The nanobody in these trials covers a broad patch of YcgR, a flagellar brake protein from Thauera aminoaromatica. The patch combines a loop rich in hydrophobic residues, several stretches of beta strand with backbone available for hydrogen bonds, and a scattering of charged side chains.

Target sequence: MAELSTPSPASPAPLDGGRGDELEKFTLRGARQILQLLQDLITHRGLITAHTGGGHSFMTAVLKVDEERGRVVLDPSPDPQANRRALAAPRLTCVTQLDGIRIQFPLVGLGEGQDKGRPALFAPLPAEMLRLQRREFYRLQVPLAHELSCLLKAEDLARKPVEVSARVIDIGAGGVAVVVPTGAAEFVIGGTLPACRLALPDGEPIELDLEVRNLNRQTQRNGTEQLRVGLRFAALPRAADTRIQRYIFKTERALNAKARGGL

Starting nanobody: DVQLVESGGGLVQAGGSLRLSCAASGFTFSSYAMYWGRQAPGKGREWVSGITSSAASTAYASSVKGRFTISRDNAKNTLYLQMNNLKPEDTALYYCAREMPSFDAYIADYMFHWGQGTQVTVSS

Co-folded model of the target and the binder:
């Protein structure tokens, strides 16, 4: 047989899914930087989405850093299934936001144990942390009181058309994240949902095409499960973009004014 | 133990067709969305296509839409990729996967399984 020059890619994808060059400048690898960032997450009591693979995640928090043993301590889920998936996973991909900056880091070697007599999850300190300090990664966390929704046109498990009213949990220049009841519809990463309707507080809903960018079954802090769907705006008219940017700007101003003016 | 074995690659002239197969074992195939990816010489891995567990929905990269068709036979635990009107830029090692990472900077799933791949070479 003539020469075959192609090696097989047998190993798992890297942390950034093969986008290492684009993300390297946002990657922290210094031990002191990592410890400080983890401590900042603890101080701000940020909620963390821990992805366990297979399209599953659970909500957690960093409880503390045990610097002497070189470990991070995580809050376990009240759902035992979520904890079992986490312990069986070769790694967790943790995602959170700090001061509007997306933070992402891997944990490997997760184990269970006790912290001050309470159940806890433990892992060695991560070898790297990603701090995505770019405007295009910004996502406004939608206040619950706004009750923003997006009507999705999809198919159910029986292959029948279904319209799902999904709550919008965050919104940015390029898309939204929504939650739906698990099993309400089928989605595939890369799939397109045409003629969806995004309801903003001011005016008629925006009709737009959405592309599925990520999917995960997320176990909430109370143990219930929802499907979190990350959606990109596929073709956004300028008028619709303006309305979305206005919503984001006004909501940020209101949140900032409340923070500064709290009597 | 999860196994994914690709086949059906080969040398083909531009404009030609190939049908790739991925034989799955070690898991309940019908319960998972499945994906095709590829890696061209000197390039990173690239998503090509995906299909839901029931095959109700499919998705394609823009570079292959209209030319490639993903399908599955859940009774045979097999995933397929029909590739038509092949171009030299389609030359790559093709592999199937049970899960894939996100398209954006958000990396949700490091644990997906890749097979060994099957080489597709498109001559001009």
């Amino acid at each position: 047989m003539a020469e075959l020059s192609t090696p097989s890619p047998a190993s798992p994808a890297p942390l950034d899914g093969g986008r290492g060059d684009e993300l390297e400048k946002f990657t922290l690898r210094g031990a002191r930087q990592i410890l400080q960032l983890l401590q900042d997450l603890i101080t701000h009591r940020g909620l963390i989405t821990a992805h366990t693979g297979g399209g599953h995640s659970f909500m957690t928090a960093v409880l503390k850093v045990d610097e002497e043993r070189g470990r991070v301590v995580l809050d376990p889920s009240p759902d035992p299934q979520a904890n079992r998936r986490a312990l069986a996973a070769p790694r967790l991909t943790c995602v959170t936001q700090l001061d509007g900056i997306r933070i992402q880091f891997p944990l490997v070697g997760l184990g269970e144990g006790q912290d001050k007599g309470r159940p806890a999850l433990f892992a060695p300190l991560p070898a790297e942390m990603l701090r995505l300090q770019r405007r295009e990664f910004y996502r406004l966390q939608v206040p619950l009181a706004h009750e923003l929704s997006c009507l999705l046109k999809a198919e159910d498990l029986a292959r029948k058309p279904v319209e799902v009213s999904a709550r919008v949990i965050d919104i940015g220049a390029g898309g939204v994240a929504v939650v739906v009841p698990t099993g309400a519809a089928e989605f595939v990463i890369g799939g397109t949902l045409p003629a969806c309707r995004l309801a903003l507080p001011d005016g008629e809903p925006i009709e737009l095409d959405l592309e599925v960018r990520n999917l995960n079954r997320q176990t909430q802090r109370n143990g219930t499960e929802q499907l979190r769907v990350g959606l990109r705006f596929a073709a956004l008219p300028r008028a619709a973009d303006t309305r979305i940017q206005r919503y984001i700007f006004k909501t940020e101003r209101a949140l900032n004014a409340k923070a500064r003016g709290g009597l | 133990d999860v196994q994914l074995v690709e086949s059906g690659g080969g040398l083909v002239q531009a404009g030609g067709s190939l049908r790739l197969s991925c034989a799955a074992s070690g898991f309940t195939f019908s319960s998972y969305a499945m994906y095709w990816g590829r890696q061209a010489p000197g390039k990173g891995r690239e998503w090509v296509s995906g299909i839901t567990s029931s095959a109700a929905s499919t998705a394609y990269a823009s570079s292959v839409k209209g030319r490639f068709t993903i399908s599955r036979d859940n009774a045979k635990n097999t995933l397929y990729l029909q590739m038509n009107n092949l171009k030299p830029e389609d030359t790559a090692l093709y592999y199937c996967a049970r899960e894939m990472p996100s398209f954006d900077a958000y990396i949700a799933d490091y644990m997906f399984h890749w097979g060994q791949g099957t080489q597709v070479t498109v001559s001009s």

Residues are numbered sequentially along each chain, without an antibody numbering scheme. At the start, the binder's CDR1 and CDR2 loops gather around target residues E186 to G190, while CDR3 reaches across to the target's G54, Q104 and R213. All structures and outcomes here are computed predictions, plausible but untested by experiment.

## Trial 1: F103->K

The binder's F103, in CDR3, rests against the target's I189, G190 and R213. With lysine there, the design is predicted to bind far more weakly than the start, and no reliable binding pose emerges. The likely reason is that the replacement removes a ring from a hydrophobic contact and brings a positive charge near an arginine. F103 stays.

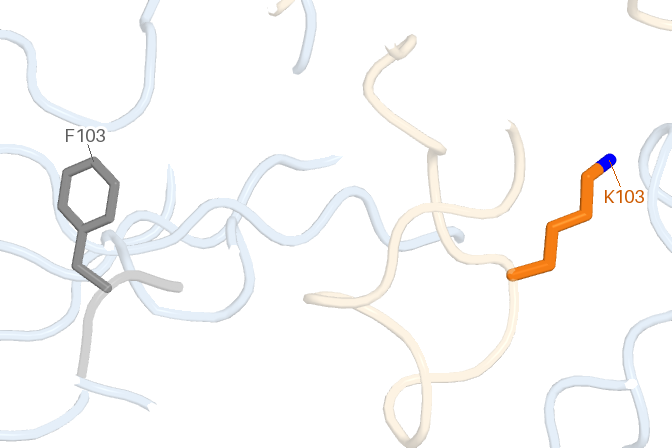
F103->K, with the old binder laid onto the new pose, the old side chain gray and the new one orange; target residues, blue in other close-ups, are too distant to appear. Only one of the repeated predictions is pictured each time, with dashes for its possible hydrogen bonds; only those that persist from model to model count as bonds in the text.

## Trial 2: A108->N

A108, also in CDR3, has no consistent contact with the target. Predicted binding is probably worse with asparagine, so alanine is retained.

The new side chain meets the target's P14, but the binder shifts and its S54 loses a hydrogen bond to the target's E186. Fresh contacts with the target's N-terminal stretch, which is likely flexible, may be poor compensation.

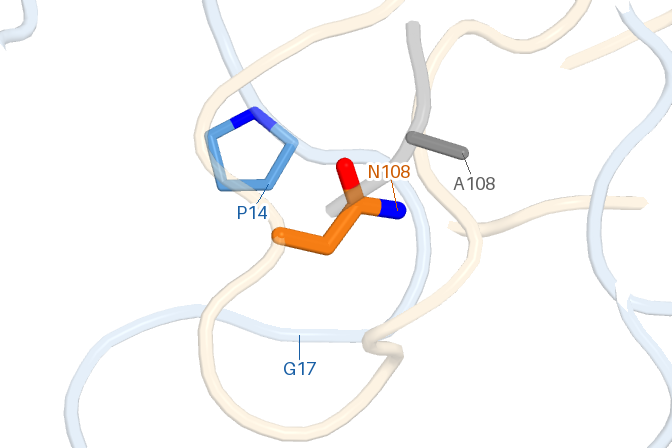
A108->N near the target's P14 and G17, with the old binder laid onto the new pose.

## Trial 3: M100->W

M100 in CDR3 only grazes the target's I189. The tryptophan variant is predicted to bind far more tightly and becomes the best design so far.

W100 also just grazes I189, so its own contacts do not explain the gain. The pose shifts, and the binder's S57 gains a hydrogen bond to the target's E155. Perhaps the large, rigid ring supports CDR3 in a shape that suits this surface.

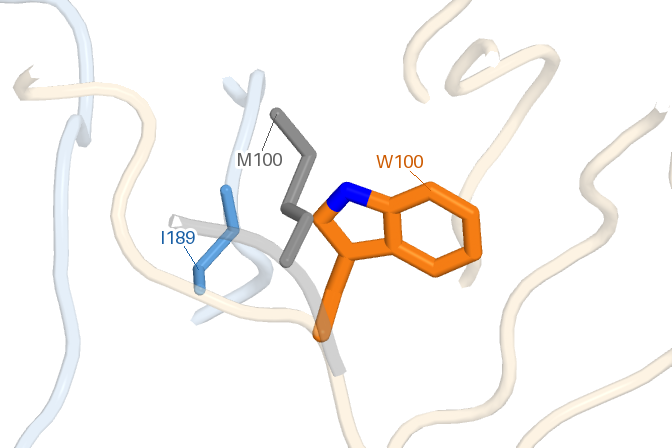
M100->W beside the target's I189.

## Trial 4: T52->M

The binder's T52, in CDR2, hydrogen-bonds to the target's E186 and nestles against E186, F187 and V188. Methionine here is predicted to bind far worse than the best design so far, and is dropped.

No convincing pose remains. Threonine is short and offers both a hydroxyl and a methyl group, a good match for a partly polar, partly greasy spot. Methionine cannot donate that hydrogen bond and is probably too long.

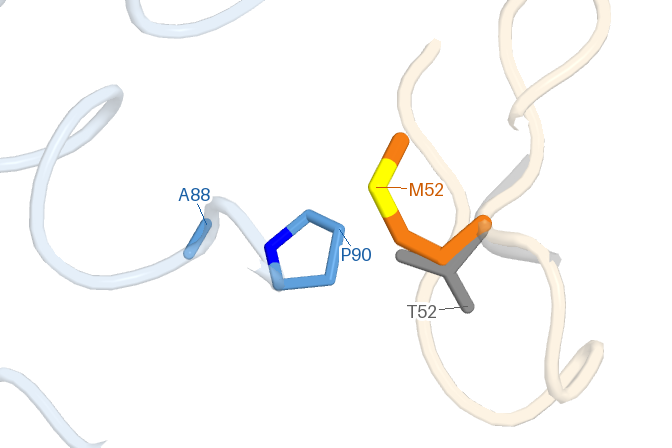
T52->M near the target's A88 and P90, with the old binder laid onto the new pose.

## Trial 5: A55->S + Y110->W

A55 in CDR2 brushes the target's R159. Y110 in CDR3 leans on and hydrogen-bonds to the target's R91, and its backbone pairs with that of the target's G54. With both replacements, the design is predicted to bind about as well as before, and neither is kept.

S55 remains at the fringe. W110 preserves the backbone bond and spreads over the target's P12, T52, G53, P90 and R91, but the pose moves and the binder's S57 loses its bond to the target's E155. Gains and losses may cancel.

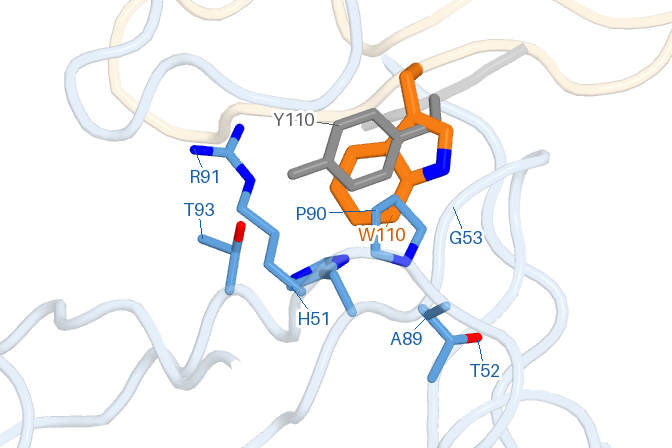
Y110->W among target residues including T52, G53, P90 and R91.

## Trial 6: F103->Y + Y110->D

The binder's F103 lies on the target's I189, G190 and R213, with a backbone hydrogen bond to R213, while Y110 holds the target's R91 and G54. Binding is predicted to be far weaker with this pair, which is set aside.

In a shifted pose, Y103 leaves I189 and G190 and touches the target's T6, A13 and R213. D110 hardly reaches R91, despite its opposite charge. The added hydroxyl may suit the hydrophobic site poorly, and aspartate may be too short, but their effects cannot be separated.

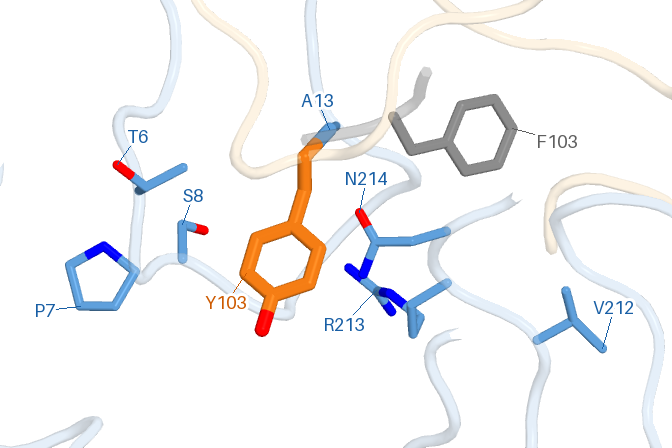
F103->Y with target residues including T6, A13 and R213.

## Trial 7: A55->G + F112->Q

The binder's A55 has only its light contact with the target's R159, and F112 in CDR3 covers the target's G53 and G54. This variant is predicted to bind better, and both replacements join W100 in the best design so far.

The new glycine still skims R159, Q112 keeps the G53 contact, and the binder's S102 gains a hydrogen bond to the target's N214. Glycine may ease the CDR2 turn, or glutamine may let CDR3 settle. Neither can be credited alone.

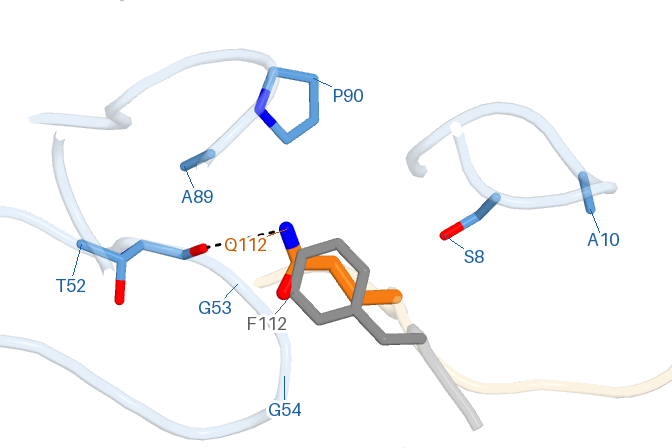
F112->Q with target residues including T52, G53 and G54.

## Trial 8: G55->W + A56->W

In CDR2, G55 skims the target's R159 and A56 sits against its E155 and R159. The double tryptophan is predicted to bind more weakly and is not carried forward.

Both rings lie against R159, and W56 hydrogen-bonds to E155. However, the binder's T52 loses its hydrogen bond to the target's E186, and the binder's S54 loses its backbone bond to R159. The bulk seems to buy new contacts by disturbing well-placed ones.

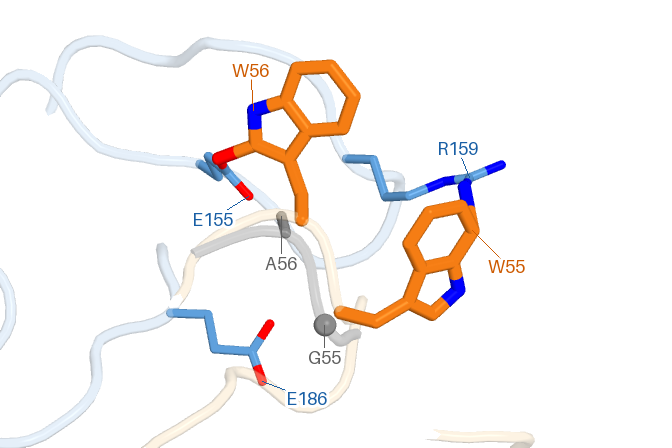
G55->W + A56->W beside the target's E155, R159 and E186.

## Trial 9: D109->L

D109 in CDR3 makes only glancing contact with the target's H51, G53 to G55, and N216. Leucine leaves predicted binding essentially unchanged, so aspartate stays.

L109 settles against the target's H51 and T93. This suggests that the negative charge is dispensable here, and that extra packing in its place is not enough to help.

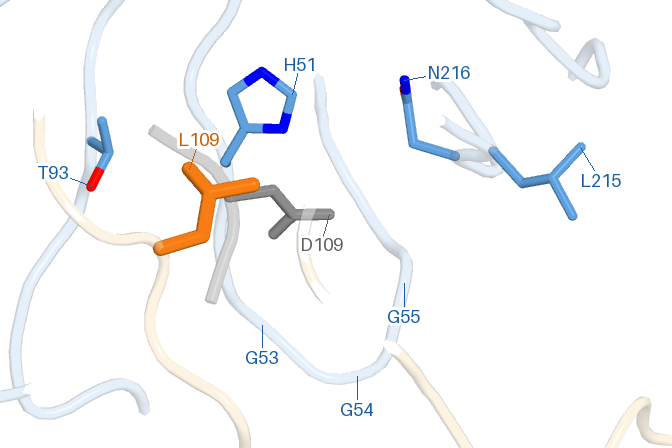
D109->L with target residues including H51, T93 and N216.

## Trial 10: E99->Y + Q112->E

These residues lie toward opposite ends of CDR3, E99 touching the target's G54 and Q112 its G53. Together the replacements are predicted to bind worse, and both are discarded.

Y99 covers the target's G54 and G55, and E112 moves onto G54. As the pose shifts, the binder's S102 swaps its hydrogen bond to the target's N214 for one to the R213 backbone. Changing bulk and charge at the loop's base may seat it less well.

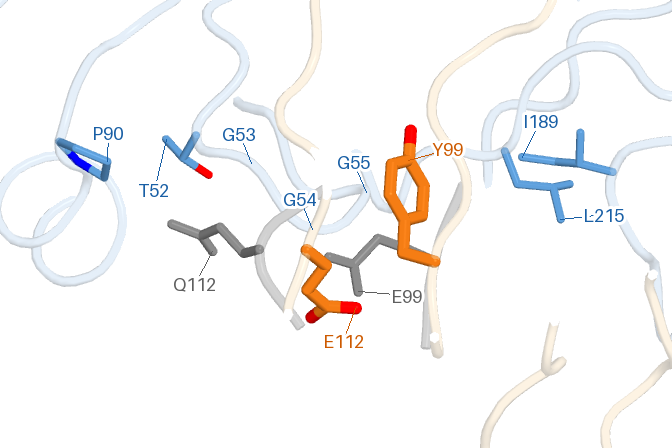
E99->Y + Q112->E around target residues including G53, G54 and G55.

## Trial 11: A56->G + D109->E

The binder's A56 contacts the target's E155 and R159, while D109 sits loosely near the target's H51 and neighboring glycines. The pair is predicted to bind more tightly, and both replacements enter the best design so far.

G56 gives up most of its contact. E109 reaches the target's H51 and T93, and a backbone hydrogen bond links it to R91. In the shifted pose, the binder's Y106 also gains a backbone bond to the target's Q104. Leucine reached H51 and T93 without benefit, so the new bonds or a more flexible CDR2 are likelier explanations.

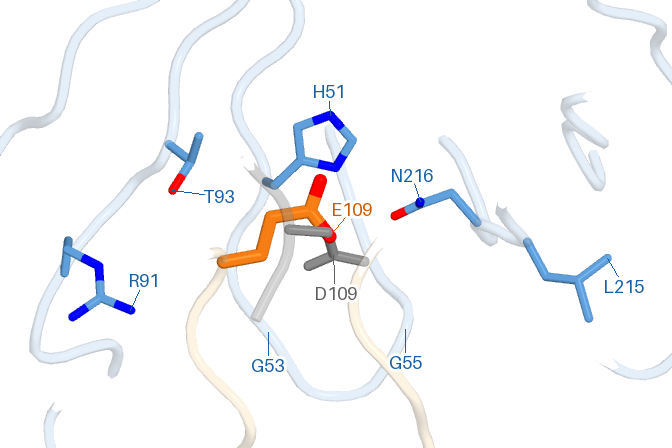
D109->E with target residues including H51, R91 and T93.

## Trial 12: I107->H

I107 in CDR3 tucks among the target's T93, Q104, F105, P106 and L130, with a backbone hydrogen bond to Q104. With histidine, the design is predicted to bind worse, so isoleucine remains.

H107 keeps that bond and the L130 contact, but trades T93, F105 and P106 for the target's G17 and E128. The binder's Y106 also loses its hold on Q104. A flat, polar ring probably fills this largely hydrophobic site less well than a branched aliphatic chain.

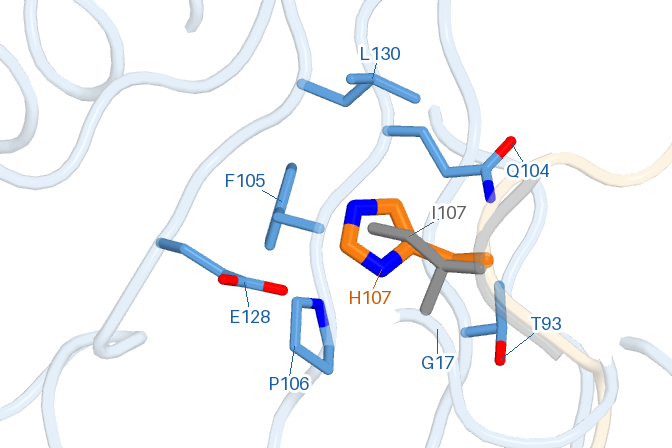
I107->H among target residues including Q104, F105, P106 and L130.

## Trial 13: Y35->E + P101->I

Y35 in CDR1 presses on the target's V188 and I189 and hydrogen-bonds to the I189 backbone. P101 in CDR3 lightly touches the target's I189 and R213. The variant is predicted to bind far more weakly, and neither replacement is kept.

It has no dependable pose. Putting a charge against hydrophobic residues is a likely cause, although losing proline could also loosen CDR3.

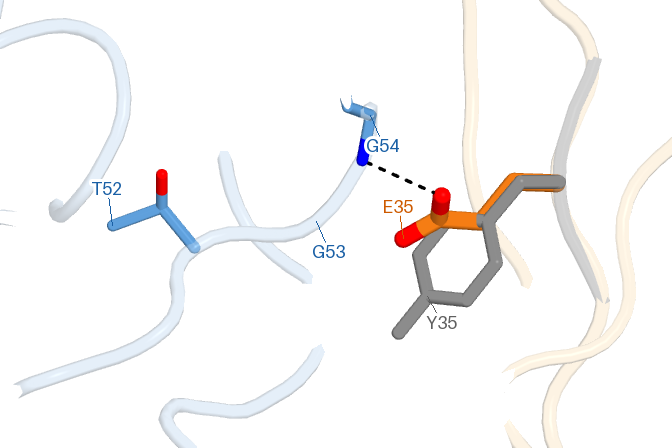
Y35->E near the target's T52, G53 and G54, with the old binder laid onto the new pose.

## Trial 14: G55->V + A108->Q

The binder's G55 lies at the edge of the target's R159. A108 now touches the target's P7 and makes backbone hydrogen bonds with R91 and T93. Far weaker binding is predicted for this pair, and it is dropped.

V55 has no lasting contact. Q108 meets the target's P14 and keeps the T93 bond but loses the one to R91. The pose shifts, and the binder's T52 and S54 lose their bonds to the target's E186. Either larger side chain could be displacing its loop.

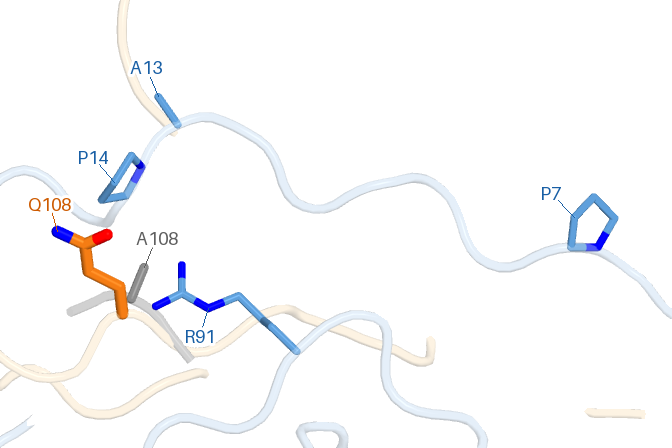
A108->Q with the target's P7, A13, P14 and R91.

## What this target wants

The best design overall comes from trial 11. It carries A55->G + A56->G + M100->W + D109->E + F112->Q and is predicted to bind far better than the start.

Its sequence: DVQLVESGGGLVQAGGSLRLSCAASGFTFSSYAMYWGRQAPGKGREWVSGITSSGGSTAYASSVKGRFTISRDNAKNTLYLQMNNLKPEDTALYYCAREWPSFDAYIAEYMQHWGQGTQVTVSS

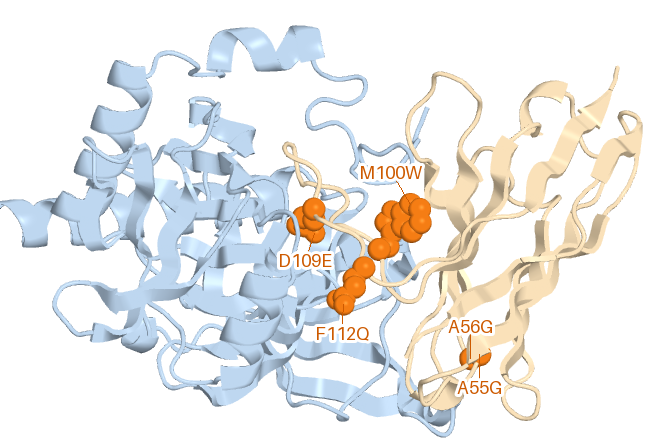
The final complex, with the target pale blue, the binder pale orange and side chains that differ from the start as orange spheres.

The predictions favor a close fit around the target's E186 to G190: aromatic Y35 and F103 from the binder on the hydrophobic part, and its small, hydroxyl-bearing T52, S53 and S54 bonded to E186. In CDR3, they favor hydrophobic I107, with backbone hydrogen bonds tying binder residues 106 to 109 to the target's Q104, T93 and R91. The binder's S102 bonds to the target's N214, and its D104 forms a salt bridge with the target's R213.

Tryptophan at binder position 100 gives the clearest predicted gain, despite scarcely touching the target. Glycines at 55 and 56, glutamate at 109 and glutamine at 112 are favored too, though only on the evidence of paired replacements. The predictions argue against charge at binder positions 35 and 103, a long side chain at 52, a polar ring at 107, and probably bulk at 55, 56 or 108. On this surface, they tend to reward keeping the existing hydrogen bonds in place over simply adding contacts.